The starting design is an 86-residue helical minibinder that lies against a Mut7-C RNAse domain-containing protein from Gammaproteobacteria.

Target sequence: MLPDPHFLADAMLGRLARWLRALGFDTRFDSSLDDPELVTLANAESRILLTRDRHLVTHLQPAQPLLITYDSPIEQLRQVIDACNLEAPRVLFTRCLICNVSLREASGEEVLLQCPHPASLLPEPAMCCPHCRRLYWHGSHTRRMCDTLKKALPGWLQQ

Starting binder: QLYTVEQLEAIAKKLEERLPRDNGVLLMLLAELIDVDMVKELAERAGVELDPEAFVRSMRQLDKESPEAVDRIKRELERRAKEAAQ

Predicted structure:
Amino acid sequence: MLPDPHFLADAMLGRLARWLRALGFDTRFDSSLDDPELVTLANAESRILLTRDRHLVTHLQPAQPLLITYDSPIEQLRQVIDACNLEAPRVLFTRCLICNVSLREASGEEVLLQCPHPASLLPEPAMCCPHCRRLYWHGSHTRRMCDTLKKALPGWLQQ
Amino acid sequence: QLYTVEQLEAIAKKLEERLPRDNGVLLMLLAELIDVDMVKELAERAGVELDPEAFVRSMRQLDKESPEAVDRIKRELERRAKEAAQ
Repeated sequence: MLPDPHFLADAMLGRLARWLRALGFDTRFDSSLDDPELVTLANAESRILLTRDRHLVTHLQPAQPLLITYDSPIEQLRQVIDACNLEAPRVLFTRCLICNVSLREASGEEVLLQCPHPASLLPEPAMCCPHCRRLYWHGSHTRRMCDTLKKALPGWLQQ
Repeated sequence: QLYTVEQLEAIAKKLEERLPRDNGVLLMLLAELIDVDMVKELAERAGVELDPEAFVRSMRQLDKESPEAVDRIKRELERRAKEAAQ
């Protein structure tokens, strides 16, 4: 089984990058990089370069381009999922939306101090970013995310 | 009836300032998920006075008219979230 692909999103695709991270996919995003730097980074790290810029693809020829052809982030997400045959995650919040690092399970103390709900009432263990220490927990917000995904990607998210 | 871009930015900054580790602020980074109930919940928890329906309408209208302005607000929230990590 091959591992999930890794992504690099160009500056126009910050919203798409955050959605991919929320679904657990390693997605780099750095709006300070110019086009040659993006291509160099994508090739060096074997990342699929997500871009809307046809000129970039034609002239700089990244090794693994994916030309994003939709305007809305949810439709862009659908395009990536279909093009890369991505599998739905079992749970949301395995990767930090901000830092793009893998989350770890939060400690009992972290949940007690930072989560508005007791750990025993959470449907999944709360997660914590080891870099920025932000707590990720499941509640009404994840239900809204799942509803959005189910509407946009019928049959993809089966939980 | 509608909030200005300056008012939207000020409200967003106040929400992040008062709820620095809350998942709700991260949902604002995914503009597609903003709805009246979400904004109402965030405002109540942060103790921020605002009209949730006007906020959502204003953010959606701003996103249509000047998506780069919305993206600047979202990037500022992301920057603040990173600084809170220390």

The binder's second helix and the following loop set Leu26, Leu27, Leu30 and Leu33 against the target. Its fifth helix passes target Arg15, Arg18 and Ile98, and several acidic side chains pair with target arginines. All structures and changes in binding here come from computer prediction, with nothing measured in the lab. Each trial mutates the template, meaning the best design so far.

## Trial 1: Leu27 and Glu41

What comes of changing binder leucine 27 to valine and glutamate 41 to tryptophan? Leu27 rests on target His141 and Met145, while Glu41, in the third helix, grazes target Ser140.

Predicted binding is weaker, and the template stays. The variant cannot be placed reliably on the target, so contacts offer no explanation, and neither mutation can be singled out.

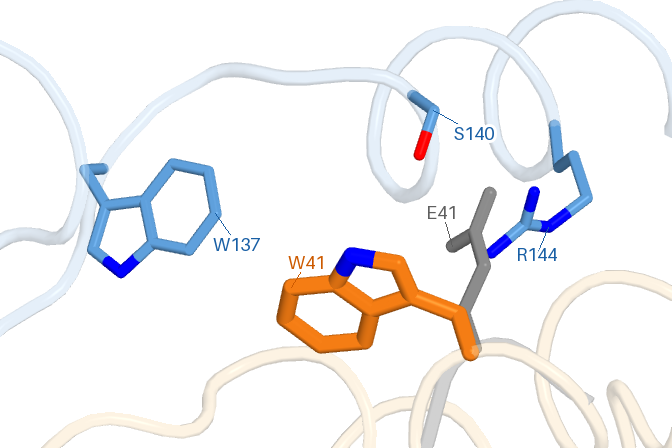
Glutamate 41 to tryptophan, overlaid on the earlier pose near target Trp137, Ser140 and Arg144, with the old side chain gray, the new orange and target residues blue. The close-ups each come from a single predicted structure, whose polar contacts are dashed; some don't hold up in repeat predictions, and the text doesn't count them.

## Trial 2: Asn23 and Lys74

What about asparagine 23 to glycine together with lysine 74 to phenylalanine? Asn23, in the binder's second helix, touches target Tyr136 and Trp137. Lys74, in the fifth, holds its positive charge near target Arg15 and Arg18.

The pair comes out ahead in the prediction and becomes the template. Gly23 forms a backbone-to-backbone hydrogen bond with target Leu135, and Phe74 lies against target Arg18. Closer backbone approach and relief of charge repulsion may both help, but their effects cannot be separated.

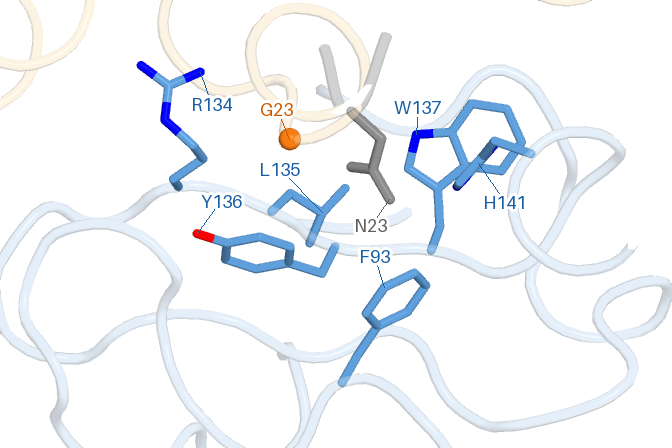
Asparagine 23 to glycine, beside target Leu135, Tyr136 and Trp137.

## Trial 3: Phe74

How does phenylalanine 74 to tryptophan fare? The binder's phenyl ring currently contacts target Arg18.

Predicted affinity rises, and Trp74 is carried forward. It keeps the contact with Arg18 and also reaches target Leu97, so the larger ring probably covers more nonpolar surface.

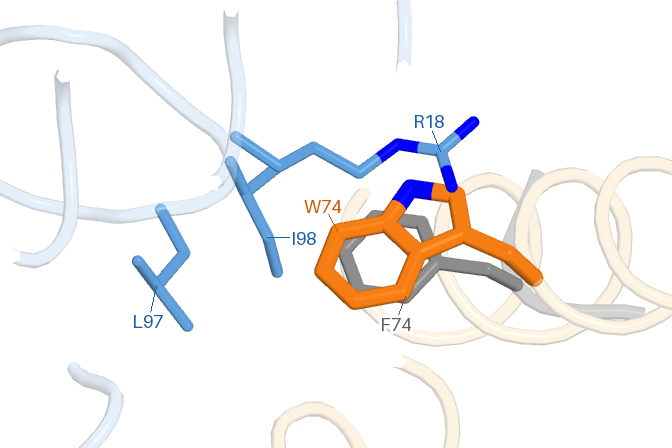
Phenylalanine 74 to tryptophan, with target Arg18, Leu97 and Ile98.

## Trial 4: Glu78

What does glutamate 78 to asparagine do? This residue of the binder's fifth helix leans on target Ile98.

Computed binding goes down, so Glu78 stays. Asparagine still touches Ile98, and the cost may lie in removing a negative charge near target arginines. A backbone hydrogen bond from binder Pro20 to target Arg134 also disappears.

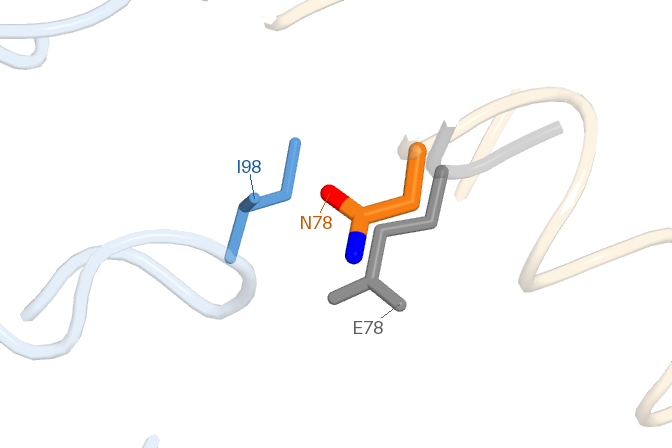
Glutamate 78 to asparagine, next to target Ile98.

## Trial 5: Lys82

One turn along, what is the effect of lysine 82 to tyrosine? Binder Lys82 also rests against target Ile98.

The variant is less likely to bind, by the model, and is set aside. Tyrosine adds target Cys99 and His131 as neighbours, but binder Trp74 leaves target Leu97 and binder Pro20 loses its bond to target Arg134. Accommodating the ring may cost more than it gains.

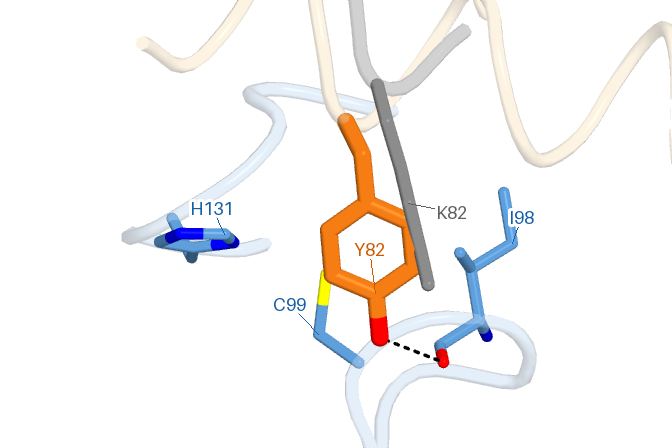
Lysine 82 to tyrosine, with target Ile98, Cys99 and His131.

## Trial 6: Arg21

What follows from binder arginine 21 to valine? This loop residue lies against target Arg133, despite their like charges, and its backbone hydrogen-bonds to that of target Leu135.

Predicted affinity falls, and the template keeps its arginine. Valine touches target Gln114 instead. Losing the backbone bond and the packing plausibly outweighs any relief of repulsion.

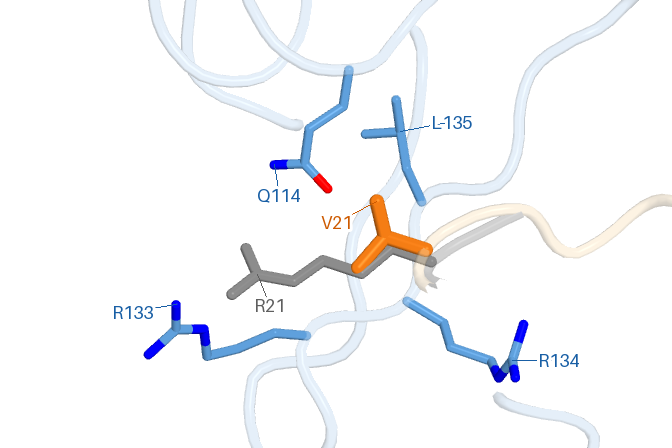
Arginine 21 to valine, near target Gln114, Arg133, Arg134 and Leu135.

## Trial 7: Arg21 and Asp63

What if binder arginine 21 to valine is combined with aspartate 63 to tryptophan? Arg21 contacts target Arg133 and Leu135, while Asp63, in the fourth helix, forms a salt bridge with target Arg15.

This variant comes out far behind in the prediction and is dropped. It has no dependable placement on the target. Since valine alone does less harm, replacing the salt bridge with a bulky ring probably adds to the damage.

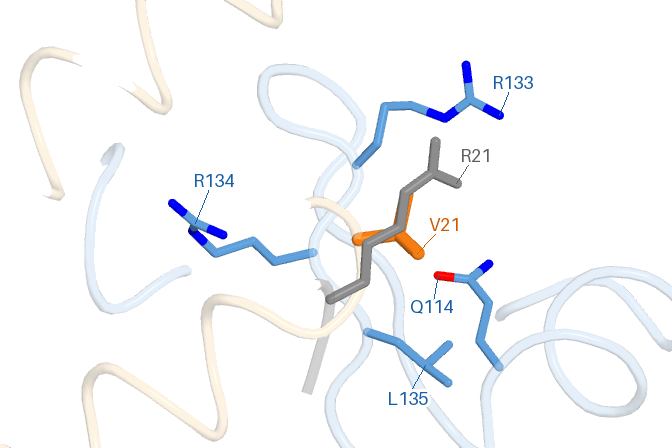
Arginine 21 to valine in the double mutant, with target Gln114, Arg133, Arg134 and Leu135.

## Trial 8: Leu26

How does leucine 26 to asparagine compare? From the binder's second helix, Leu26 nestles against target Ile98 and Arg134.

Predicted binding is weaker, so leucine remains. Asparagine touches only Ile98, and binder Trp74 loses target Leu97. A polar amide seems a poor substitute for leucine on this greasy patch.

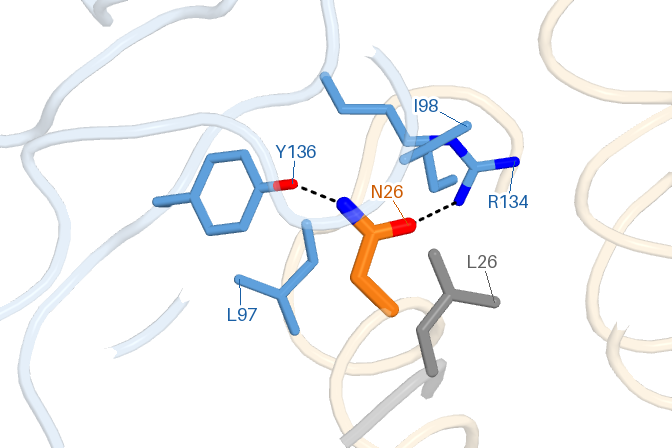
Leucine 26 to asparagine, among target Leu97, Ile98, Arg134 and Tyr136.

## Trial 9: Leu33

And leucine 33 to histidine? This binder loop residue sits on target Trp19 and Met145.

Computed binding is about the same, and the template is unchanged. Histidine keeps both contacts and adds target Thr148, suggesting that its ring can fill the space much as leucine does.

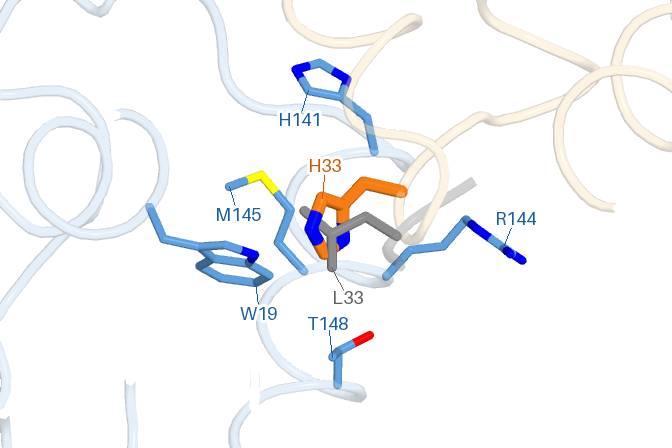
Leucine 33 to histidine, beside target Trp19, Met145 and Thr148.

## Trial 10: Arg75

What happens with arginine 75 to asparagine? Arg75, in the binder's fifth helix, only brushes target Arg18.

The variant is more likely to bind, by the model, and becomes the template. Asn75 hydrogen-bonds to Arg18 and meets target Phe29, although binder Asp71 and Trp74 lose their contacts with Arg18. A neutral hydrogen-bonding partner probably suits that arginine better than another positive charge.

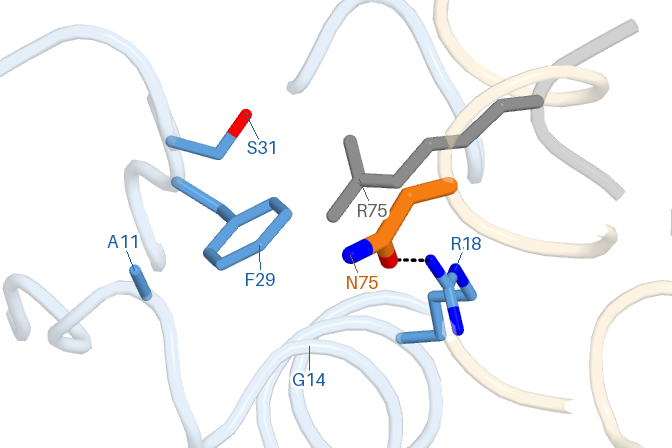
Arginine 75 to asparagine, with target Ala11, Gly14, Arg18 and Phe29.

## Trial 11: Ala81

Where does alanine 81 to glutamine lead? This small side chain in the binder's fifth helix touches target Ile98.

Predicted affinity falls sharply, and alanine stays. Glutamine hydrogen-bonds to target Arg134, but binder Glu32 loses its bonds to target Arg15 and Trp19, and binder Asp35 its salt bridge to target Arg144. The longer side chain may nudge the binder away from these distant partners.

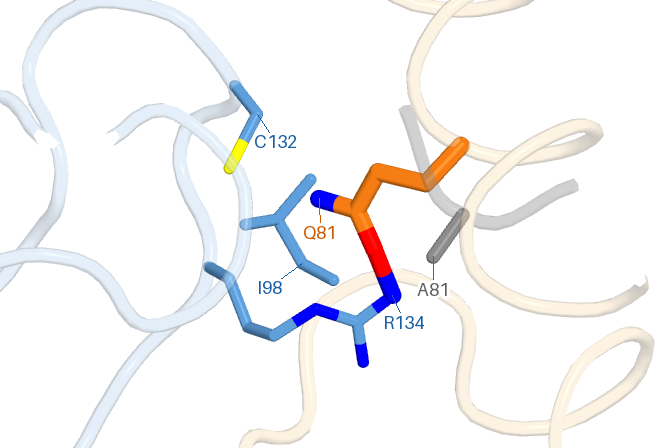
Alanine 81 to glutamine, near target Ile98, Cys132 and Arg134.

## Trial 12: Asp63

What results from aspartate 63 to glutamate? Binder Asp63 pairs with target Arg15, and the mutation lengthens it by one carbon.

Computed binding goes down steeply, so aspartate is retained. The salt bridge survives, but binder Glu32 and Val70 both lose contact with Arg15. The exact geometry around this arginine appears to matter as well as the charge.

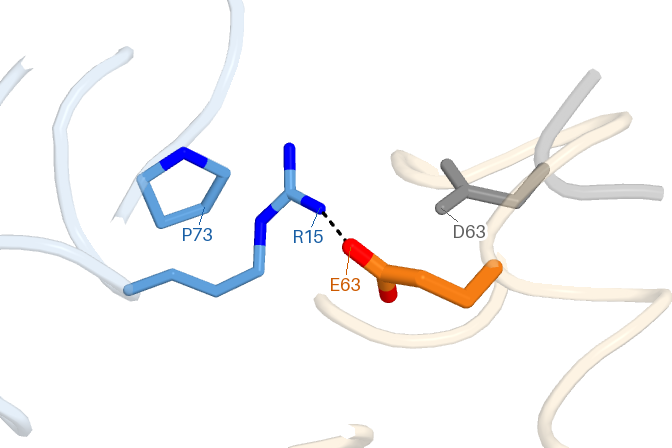
Aspartate 63 to glutamate, with target Arg15 and Pro73.

## Trial 13: Asp22

How does aspartate 22 to glutamate turn out? Asp22, just before the binder's second helix, lies against target Trp137.

Predicted binding is much weaker, and the template stands. Glu22 hydrogen-bonds to Trp137 and, through its backbone, to target Arg134. However, binder Glu32 loses target Arg15 and Trp19, so the local gains may come at the expense of the fit elsewhere.

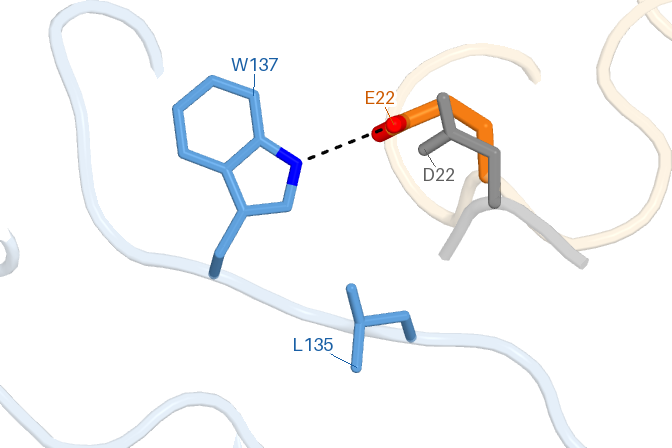
Aspartate 22 to glutamate, beside target Leu135 and Trp137.

## Trial 14: Val70

What does valine 70 to leucine bring? Val70, in the binder's fifth helix, presses against target Arg15.

By the model, this variant is far less likely to bind, and it is discarded. Though larger, leucine hardly meets Arg15, and binder Leu30 and Glu32 lose contacts with target Trp19. Valine's compact shape probably lets this region sit closely.

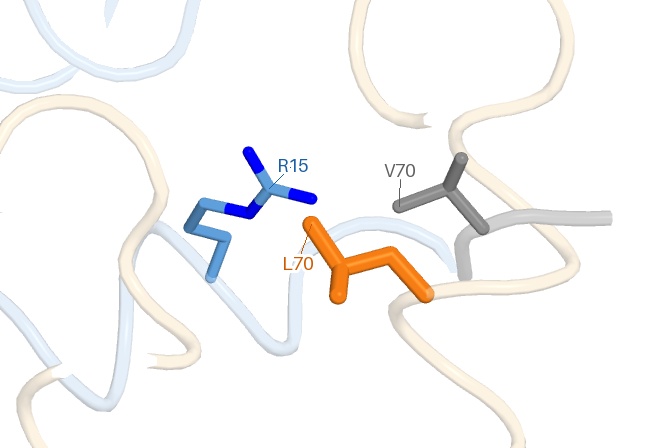
Valine 70 to leucine, next to target Arg15.

## Trial 15: Asp22 again

What of aspartate 22 to asparagine? Binder Asp22 touches target Trp137, and the amide is similar in size but uncharged.

It comes out behind in the prediction, leaving aspartate in place. Asn22 keeps Trp137 and adds hydrogen bonds to target Gln114 and Arg134, but the binder shifts and its Glu32 loses target Arg15. Both replacements at position 22 break that bridge, suggesting that aspartate's length and charge together help maintain the pose.

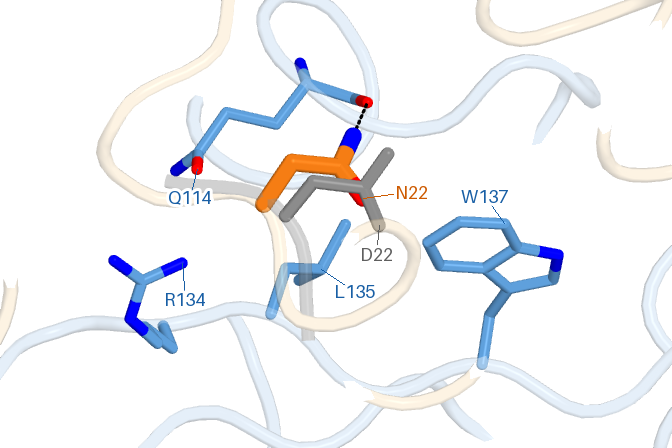
Aspartate 22 to asparagine, with target Gln114, Arg134, Leu135 and Trp137.

## Trial 16: Met38

How does methionine 38 to leucine play out? Met38, in the binder's third helix, makes only glancing contact with target Arg144.

Predicted affinity falls a long way, so methionine is kept. Leucine settles against target Trp137 and His141, while binder Glu32 loses its bonds to target Arg15 and Trp19. The new packing may draw the binder away from those partners.

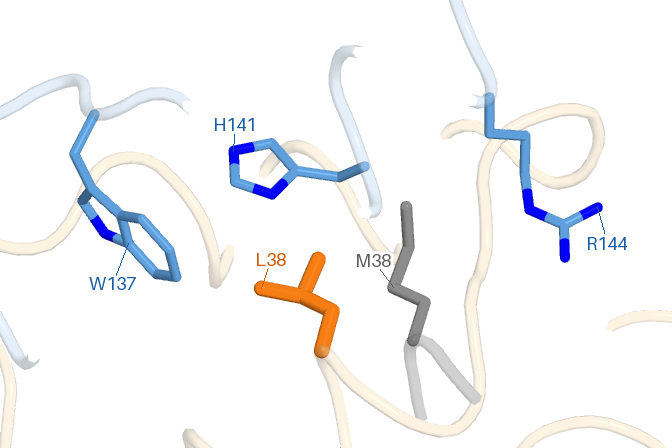
Methionine 38 to leucine, near target Trp137, His141 and Arg144.

## What does this target want from a binder?

The best design is the template from trial 10, with much stronger predicted binding than the start. It carries asparagine 23 to glycine, lysine 74 to tryptophan and arginine 75 to asparagine.

Final binder: QLYTVEQLEAIAKKLEERLPRDGGVLLMLLAELIDVDMVKELAERAGVELDPEAFVRSMRQLDKESPEAVDRIWNELERRAKEAAQ

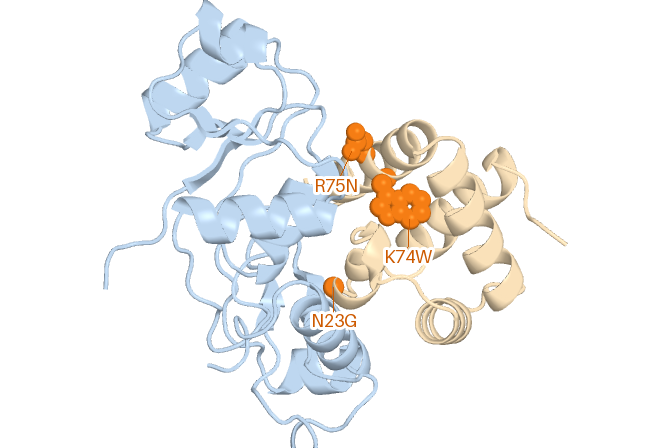
The final complex, with the target pale blue, the binder pale orange and side chains that differ from the start as orange spheres.

The predictions favor neutral residues over positive ones at binder positions 74 and 75, near target Arg18. Asparagine suits 75, and tryptophan outperforms phenylalanine at 74, although its contacts do not persist in the final complex. They also favor binder Arg21 and Gly23 bonding to the backbone of target Leu135, with the caveat that glycine is never tested alone.

Binder Leu26, Leu27, Leu30 and Leu33 supply the nonpolar packing, with histidine tolerated at 33 and asparagine disfavored at 26. Around them, acids meet the target's arginines: binder Glu32 and Asp63 pair with Arg15, Glu78 with Arg18, and Asp35 with Arg144.

The predictions argue against lengthening binder Asp22, Asp63, Val70 or Ala81, neutralizing Asp22 or Glu78, and placing leucine at 38 or tyrosine at 82. Many of the largest predicted losses coincide with binder Glu32 parting from target Arg15 or Trp19, so a new local contact appears worthwhile only if that network survives.